The target is an MmcQ/YjbR family DNA-binding protein from the Terrabacteria group; the sequence shown may be one domain of it.

Target sequence: MSPSDRPSSPAVWARLRAICEALPGTTHKISHGELAWSVGEGRKARQFATTWDHHHDDRNGVLFAAPPGAQEQLVAGTPDHYFRPPYYGVRGWVGMYLDVADVDWDVVELHLGDAHQHTRG

Starting nanobody, the first baseline: QVQLQESGGGLVQPGGSLRLSCAASGFTVSRAIMRWYRQAPGEEREFVAFIGSFSGRTNYADSVKGRFTISRDNGKNTLYLQMNSLKPEDTAVYFCVAQNIYGVRSWGQGTQVTVSS

The two are predicted to dock like this:
Amino acid sequence: MSPSDRPSSPAVWARLRAICEALPGTTHKISHGELAWSVGEGRKARQFATTWDHHHDDRNGVLFAAPPGAQEQLVAGTPDHYFRPPYYGVRGWVGMYLDVADVDWDVVELHLGDAHQHTRG
Amino acid sequence: QVQLQESGGGLVQPGGSLRLSCAASGFTVSRAIMRWYRQAPGEEREFVAFIGSFSGRTNYADSVKGRFTISRDNGKNTLYLQMNSLKPEDTAVYFCVAQNIYGVRSWGQGTQVTVSS
């Protein structure tokens, strides 16, 4: 599958930013070429999501913090939409593909809100 | 454990109003996708209304837009469906449904709404 056969990346990123940055106390920065969202500022900031933009593959998505067991269940149940990211995956984070035709943005919002709340404590 | 209990159904004349409630336990309604579905005899369950997690964004089936309003009270952990301008074709059992982060849907037992003159 070539990049020209996938949904537009600029609109996808704009929608993702709107969701994350509406969550209370969210800050963002560029980290290793990806946009990262955290709860809090400075040394106290705790990351809950980051973009996956052609990182080690030609796929686009978002990585997010998740509660224990969620990674295993989502990846096993819906492998066309979810993956275990490298490095972040050791901490139980989940990747969700955003380059598929039928992204359910209400589900994306659920995951990002849950990740934010989970990380905020 | 997740439990959903609908109430507020009944018999009403065309043009009337009802307010359905769905009391939830075992989870927080604002951290789930909450929906209302309905099912008339001999038909499949039909989507009615949606309220999203965290942001509270709403959406409705075309057949109920402008007449029905979904809402929630996070303090009471309760989902509502305000139904105005009821029509005979709104006659159905109404179910509330919660969807968690795992994609698992939990269904209530339903409450009967009957619209007839």

Residues are numbered sequentially along each chain as shown. Every structure and every outcome below is a model's computed prediction, and no assay has tested any of them.

## Variant 1: F54->L + I101->L

This variant combined F54->L in CDR2 with I101->L in CDR3. The pair scored far below the baseline, which was kept. In the baseline, binder F54 packed against the target's G113 and D114, while binder I101 lay against P67, L110 and D114. With both leucines in place, the model gave no dependable placement of the binder, so there were no new contacts to compare. Leucine lacks phenylalanine's aromatic ring, which may have mattered at 54, but the pair cannot say which mutation did the harm.

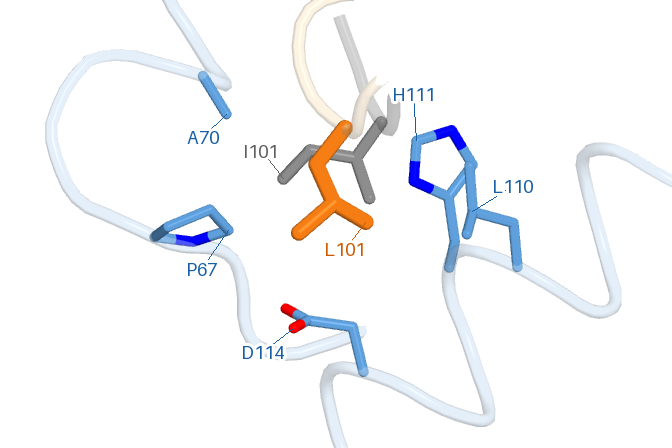
Close-up of I101->L, with the old side chain in gray, the new one in orange and the target's P67, A70, L110, H111 and D114 in blue. Dashes in these pictures mark polar contacts in a single prediction; the description keeps to bonds found in a majority of the models.

## Variant 2: F54->R + I101->E

The same two positions changed again, this time to charged residues: F54->R in CDR2 and I101->E in CDR3. The calculation strongly disfavored the combination, and the baseline stayed. Once more the predicted pose was too uncertain to read contacts from. The baseline's I101 sat beside the target's P67, L110 and D114, so a glutamate there would bring a negative charge close to the negative D114. That is a plausible cause, though F54->R was not tested apart from it.

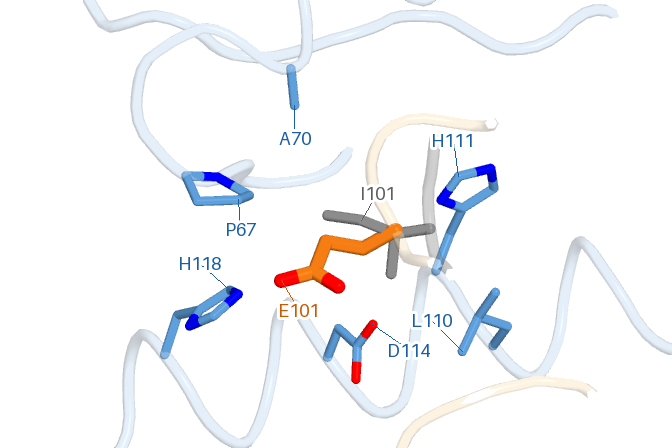
Close-up of I101->E beside the target's P67, A70, L110, H111, D114 and H118.

## Variant 3: A32->M + S53->N

Here A32->M in CDR1 was joined to S53->N in CDR2. The variant was inferior by the score, and by a large margin, so neither mutation was carried forward. Both baseline residues are small and sat at the margin of the interface: A32 came near the target's L110, and S53 lightly met E109 and L110. The variant had no trustworthy pose. Both replacements are larger, and the added bulk may have crowded a close-fitting region, but the contacts cannot confirm it.

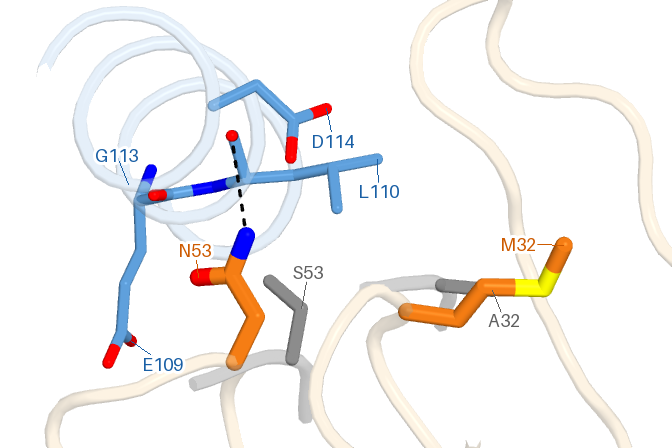
Close-up of S53->N and A32->M near the target's E109, L110, G113 and D114.

## Variant 4: R31->G + F54->I

R31->G in CDR1 was paired with F54->I in CDR2. The variant scored below the baseline, which remained in place. The baseline's R31 packed on the target's Q117; G31 had no side chain to do so and only skimmed L110. I54 rested on E109 instead of G113 and D114. Binder Y102 picked up a contact with G69, which evidently did not compensate. The likely cause is lost contact surface, since both new residues are smaller than the ones they replaced.

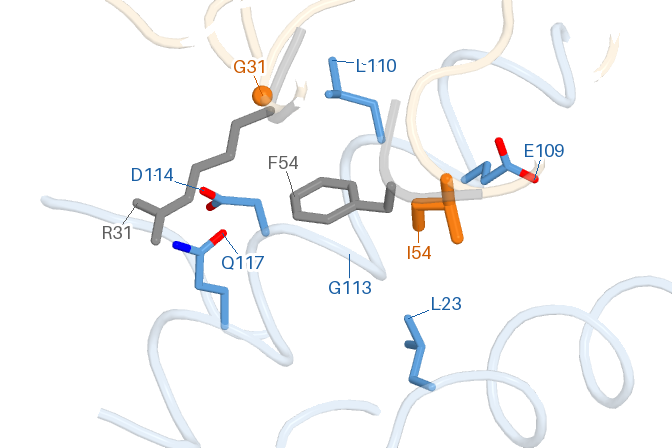
Close-up of F54->I and R31->G with the target's L23, E109, L110, G113, D114 and Q117.

## Variant 5: I33->P + F54->Y

This variant put I33->P in CDR1 together with F54->Y in CDR2. It is expected to hurt binding badly, and the baseline was retained. Binder I33 had packed against the target's D106, V107 and L110, and F54 against G113 and D114, but the variant yielded no pose firm enough to interpret. Proline restricts the backbone, so it may have disturbed the shape of CDR1. Tyrosine is the milder change, yet its own effect cannot be separated here.

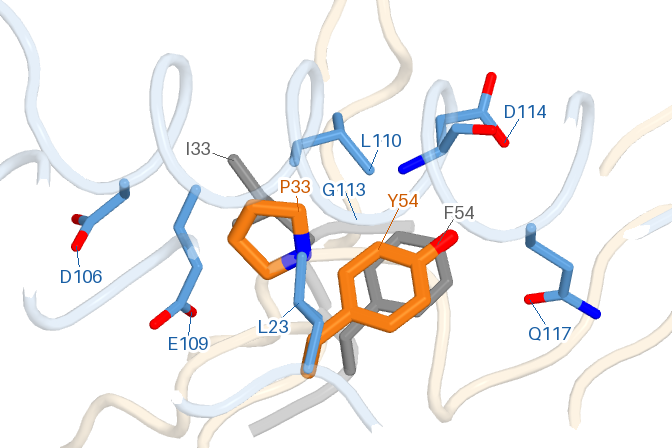
Close-up of F54->Y and I33->P around the target's L23, D106, E109, L110, G113, D114 and Q117.

## Variant 6: Q99->Y + Y102->F

Both mutations fell in CDR3: Q99->Y and Y102->F. The variant was superior by the score and became the new baseline, carrying both forward. Q99 had made only light contact with the target's V107 and L110, whereas Y99 packed on both. F102 held the contacts Y102 had with A70 and Q73 and added G69. Elsewhere, binder F54 also reached L110. The larger aromatic side chain at 99 probably covered more of the nonpolar V107 and L110, though the two mutations were not scored singly.

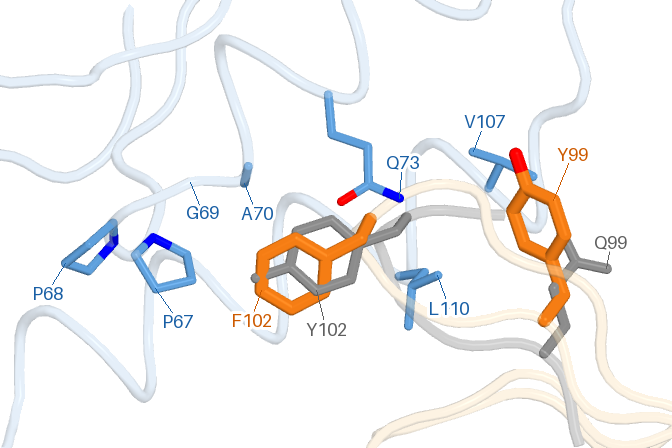
Close-up of Y102->F and Q99->Y with the target's P67, P68, G69, A70, Q73, V107 and L110.

## Variant 7: R31->K + F50->Y

R31->K in CDR1 was tried with F50->Y in CDR2. The calculation disfavored the variant, and the baseline held. On paper the contacts looked respectable: K31 formed a hydrogen bond with the target's Q117 where R31 had packed, and Y50 kept its packing on D106 while gaining a hydrogen bond to it. Binder S53, however, lost its packing on L110. That small loss does not clearly account for the lower score, so the cause stays open. Extra hydrogen bonds did not guarantee a gain.

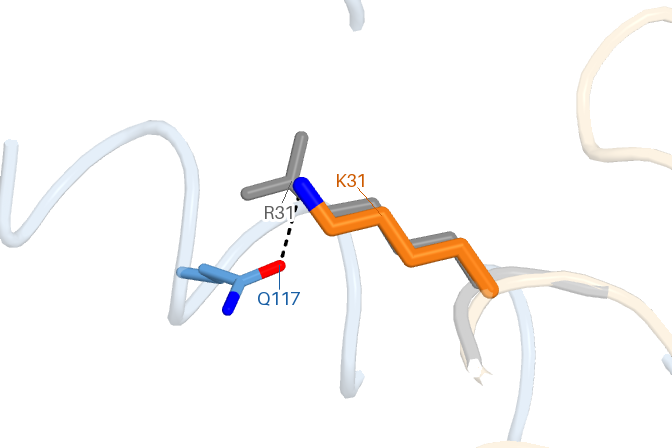
Close-up of R31->K beside the target's Q117.

## Variant 8: S53->V + I101->T

S53->V in CDR2 accompanied I101->T in CDR3. The result fell far below the baseline, and both mutations were dropped. V53 still packed on the target's L110, as S53 had. T101 kept D114 and gained a hydrogen bond to H111, but gave up P67 and L110. Binder F102 picked up P67, while R57 lost its salt bridge with E109. Threonine is smaller and more polar than isoleucine, which probably suits the nonpolar P67 and L110 less well.

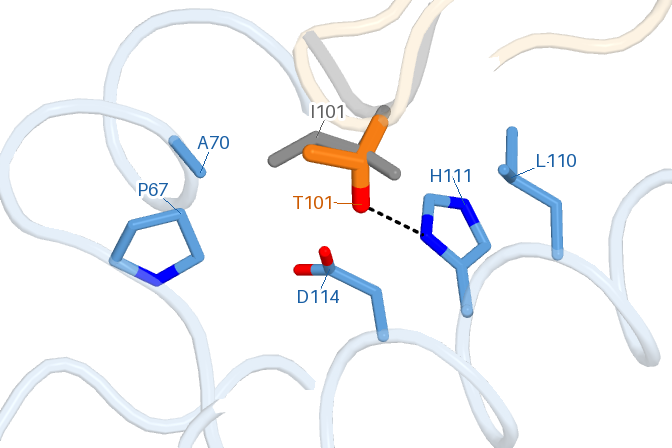
Close-up of I101->T with the target's P67, A70, L110, H111 and D114.

## Variant 9: F54->Y + R57->Q

Two CDR2 positions changed together: F54->Y and R57->Q. The variant was inferior by the score, leaving the baseline as it was. Y54 kept the packing of F54 on the target's L110, G113 and D114 and added a hydrogen bond to Q117. Q57, by contrast, had no lasting contact with the target, where R57 had formed salt bridges with D106 and E109. Binder R35 gained a salt bridge with D104, and S53 lost L110. Glutamine is neutral and cannot replace arginine's charge pairing, a likely reason for the drop.

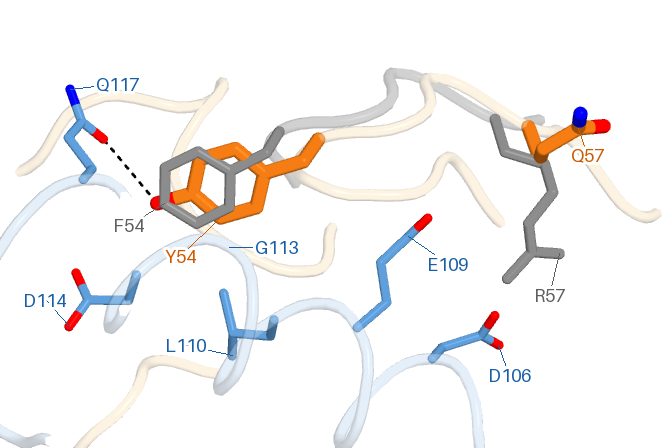
Close-up of F54->Y and R57->Q with the target's D106, E109, L110, G113, D114 and Q117.

## Variant 10: F50->L + F102->T

This variant replaced two phenylalanines: F50->L in CDR2 and F102->T in CDR3. It scored below the baseline and was not kept. L50 made only slight contact with the target's D106, on which F50 had packed. T102 stayed against A70 and Q73 and formed a hydrogen bond with Q73, but lost G69. Both mutations removed an aromatic ring, and the reduced surface probably outweighed the new hydrogen bond.

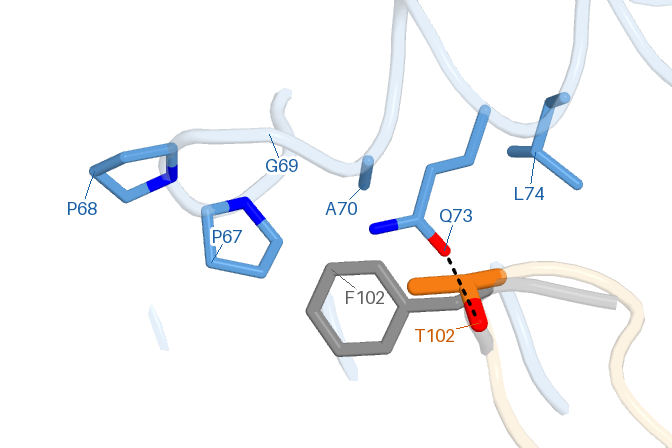
Close-up of F102->T among the target's P67, P68, G69, A70, Q73 and L74.

## Variant 11: I33->V + N100->T

I33->V in CDR1 was combined with N100->T in CDR3. The calculation favored the variant, so both mutations entered the new baseline. The mutated positions themselves changed little: V33 packed on the target's D106, V107 and L110 just as I33 had, and residue 100 still only grazed L110. The larger shifts were elsewhere. Binder R35 gained salt bridges with D104 and D106, and Y99 a hydrogen bond to Y82. In exchange, R31 lost Q117, S55 lost its hydrogen bond to E109, and Y99 lost L110. The new charge pairs may explain the gain, but how the mutations led to them is unclear.

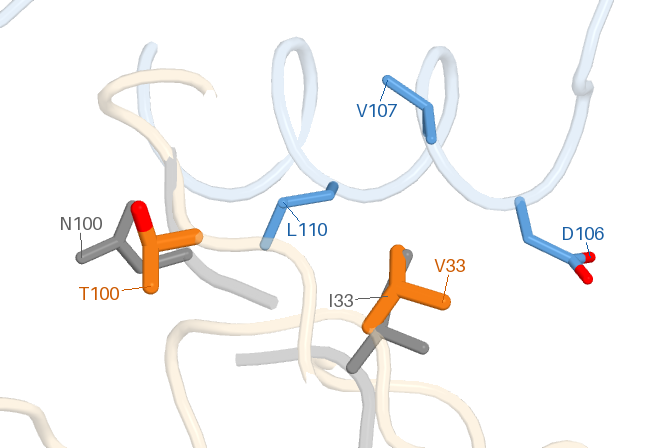
Close-up of I33->V and N100->T with the target's D106, V107 and L110.

## Variant 12: R35->L + Y99->M

R35->L in CDR1 was introduced alongside Y99->M in CDR3. The variant is expected to hurt severely, and the baseline stayed. R35 had been bridging the target's D104 and D106, while Y99 packed on V107 and hydrogen-bonded to Y82. No settled pose emerged for the variant. Leucine carries no charge to pair with the two aspartates, which offers a reasonable explanation, although the loss of the tyrosine may have contributed.

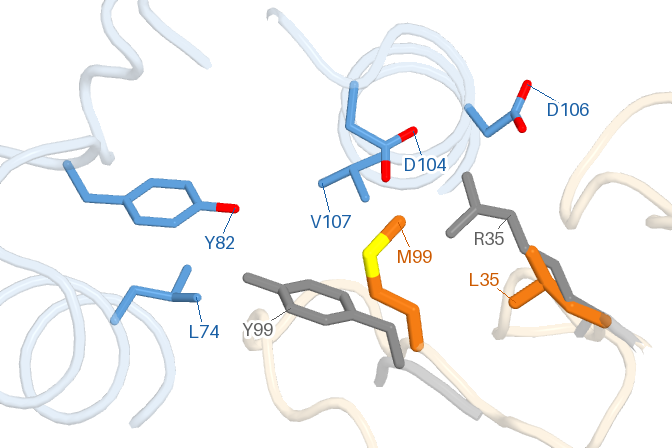
Close-up of Y99->M and R35->L, laid onto the earlier design's pose, with the target's L74, Y82, D104, D106 and V107.

## Variant 13: V33->T + F54->H

V33->T in CDR1 was paired with F54->H in CDR2. The score was essentially level with the baseline, which was left unchanged. T33 kept all three of V33's contacts, with the target's D106, V107 and L110. H54 held on to G113 and D114 and gave up L110, but its side chain made a hydrogen bond to the backbone of D114. A nonpolar contact traded for a polar one may have roughly balanced out.

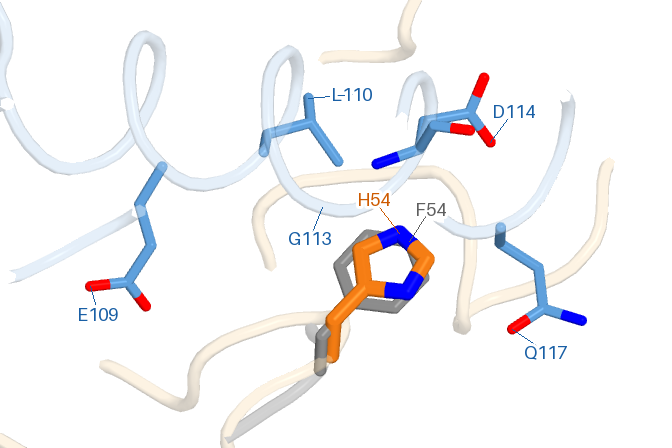
Close-up of F54->H near the target's E109, L110, G113, D114 and Q117.

## Variant 14: A32->K + R57->D

A32->K in CDR1 came with R57->D in CDR2. The pair scored far below the baseline, and neither mutation was carried on. A32 had merely brushed the target's L110, but R57 held salt bridges with D106 and E109. The variant's pose could not be relied on. Aspartate would turn the attraction at 57 into repulsion between like charges, a probable contributor, though A32->K may also have done damage.

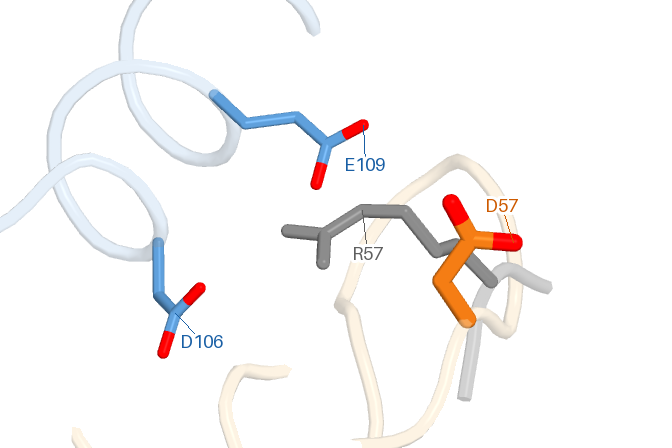
Close-up of R57->D facing the target's D106 and E109.

## Variant 15: I101->V + F102->W

Neighboring CDR3 positions changed here: I101->V and F102->W. The variant was superior by the score and became the baseline with both mutations. V101 kept every contact of I101, with the target's P67, L110 and D114. W102 likewise stayed packed on P67, G69, A70 and Q73, and its side chain added a hydrogen bond to the backbone of P68. Tryptophan is larger than phenylalanine and can hydrogen-bond, which probably suits this surface, but the share due to I101->V is unknown.

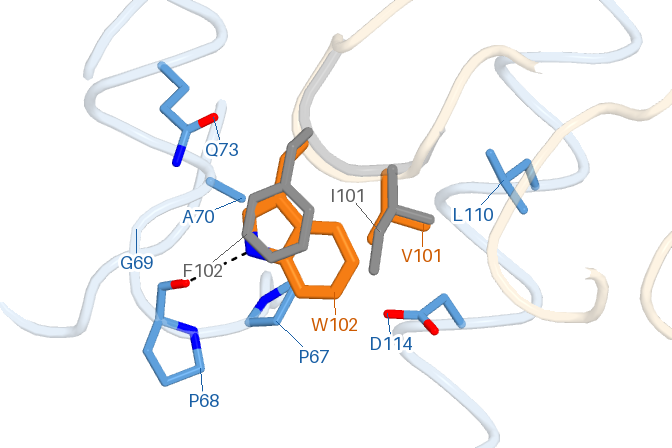
Close-up of F102->W and I101->V with the target's P67, P68, G69, A70, Q73, L110 and D114.

## Variant 16: V33->Y + Y99->T

V33->Y in CDR1 was set against Y99->T in CDR3, one side chain growing and the other shrinking. The calculation disfavored this heavily, and the baseline was kept. V33 had packed on the target's D106, V107 and L110, and Y99 on V107. The variant had no convincing pose to compare. Tyrosine is much bulkier than valine and may not fit where V33 sat, but the loss of Y99 is an equally open explanation.

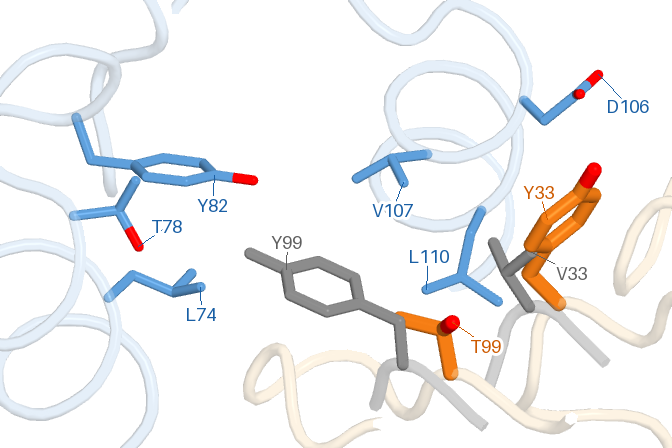
Close-up of V33->Y and Y99->T with the target's L74, T78, Y82, D106, V107 and L110.

## Variant 17: Y99->Q + V101->I

Two CDR3 positions returned to their starting residues: Y99->Q and V101->I. The variant was inferior by the score, so the baseline kept Y99 and V101. Q99 only lightly met the target's V107 and L110, where Y99 had packed on V107. I101 had the same contacts as V101: P67, L110 and D114. The weaker contact at 99, where glutamine has no aromatic ring, is the more visible cause, but a cost from isoleucine is not excluded.

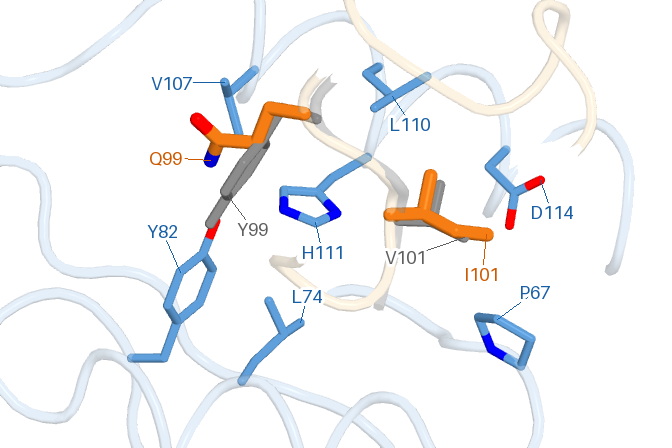
Close-up of V101->I and Y99->Q with the target's P67, L74, Y82, V107, L110, H111 and D114.

## Variant 18: R57->H + T100->S

R57->H in CDR2 was joined to T100->S in CDR3. The outcome was far below the baseline, which did not change. H57 made a hydrogen bond to the target's E109 but lost the salt bridges R57 had with D106 and E109. S100 grazed L110 much as T100 had, and binder S55 gained a hydrogen bond to E109. Histidine is usually mostly uncharged near neutral pH, so it is probably a weaker partner for two acids. Even so, the contacts alone do not fully explain so large a drop.

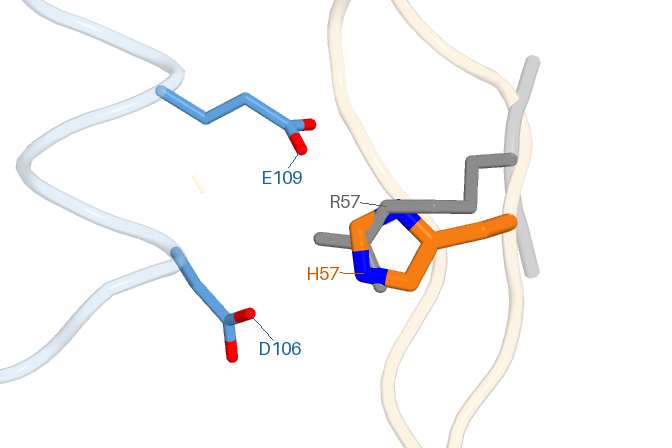
Close-up of R57->H with the target's D106 and E109.

## Variant 19: F54->Q + S55->D

Adjacent CDR2 residues changed: F54->Q and S55->D. The variant scored far below the baseline, and both mutations were rejected. F54 had packed on the target's L110, G113, D114 and Q117; Q54 only skirted L23, E109 and G113. S55 had lightly touched E109, while D55 had no steady contact at all. Losing the broad aromatic packing at 54 is the likeliest reason, though a second negative charge near E109 may have added to it.

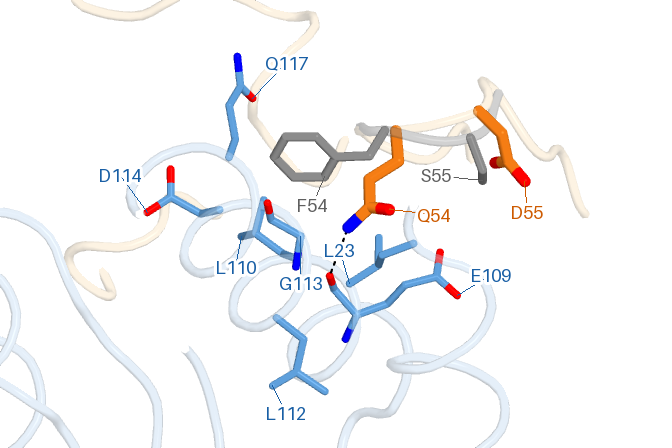
Close-up of F54->Q and S55->D with the target's L23, E109, L110, L112, G113, D114 and Q117.

## The final design

The best design was the baseline set by variant 15. It carries I33->V, Q99->Y, N100->T, I101->V and Y102->W, and is predicted to be far superior to the starting nanobody, with a confidently modelled interface.

Final nanobody: QVQLQESGGGLVQPGGSLRLSCAASGFTVSRAVMRWYRQAPGEEREFVAFIGSFSGRTNYADSVKGRFTISRDNGKNTLYLQMNSLKPEDTAVYFCVAYTVWGVRSWGQGTQVTVSS

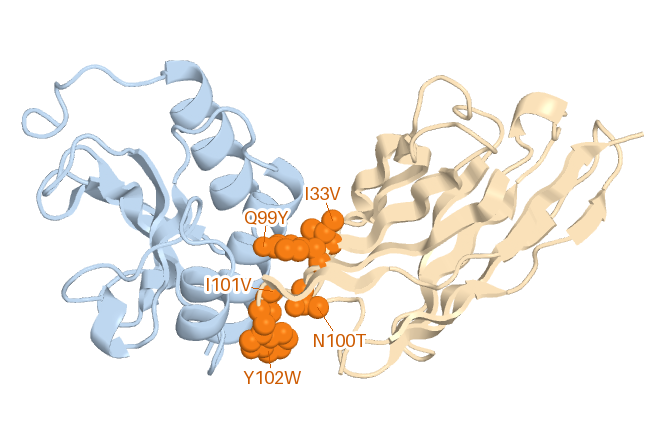
The whole final complex, with the target in pale blue, the binder in pale orange and the side chains that differ from the start as orange spheres.

## What this target wants from a binder

The predictions favor a binder that combines nonpolar and aromatic packing with positive charge aimed at the target's acidic residues.

Position 102 favors a large aromatic side chain against P67, G69, A70 and Q73. Tryptophan was in the best design, and threonine scored lower, though always alongside another mutation. Position 99 appears to favor tyrosine against V107; methionine, threonine and glutamine all came in variants that scored lower. Position 101 favors a compact, branched nonpolar residue beside P67, L110 and D114. Valine and isoleucine made the same contacts, so the preference between them is unsettled, while variants with leucine, threonine or glutamate fared much worse.

Position 33 suits a modest side chain against D106, V107 and L110. Valine served well and threonine came out level in its pair, whereas proline and tyrosine appeared in variants without a reliable pose. Position 54 favors an aromatic ring near L110, G113 and D114: histidine was tolerated, and tyrosine kept the packing, but leucine, isoleucine, arginine and glutamine all accompanied losses. At position 50, phenylalanine on D106 was never bettered.

Arginine at 57 is the clearest charge preference. It pairs with D106 and E109, and glutamine, histidine and aspartate all came with lower scores. Arginine at 35 pairs with D104 and D106, and its one replacement, leucine, did badly in a pair. Arginine at 31 also seems worth keeping: in the final design it bridges D114 and packs on P67, and both glycine and lysine came in weaker variants.

The predictions advise against negative charge facing D106, E109 or D114, and against bulk at position 32. They also caution against giving up packing for a single new hydrogen bond. Because every variant changed two residues, these preferences are inferences from pairs, and testing the mutations singly would sharpen them.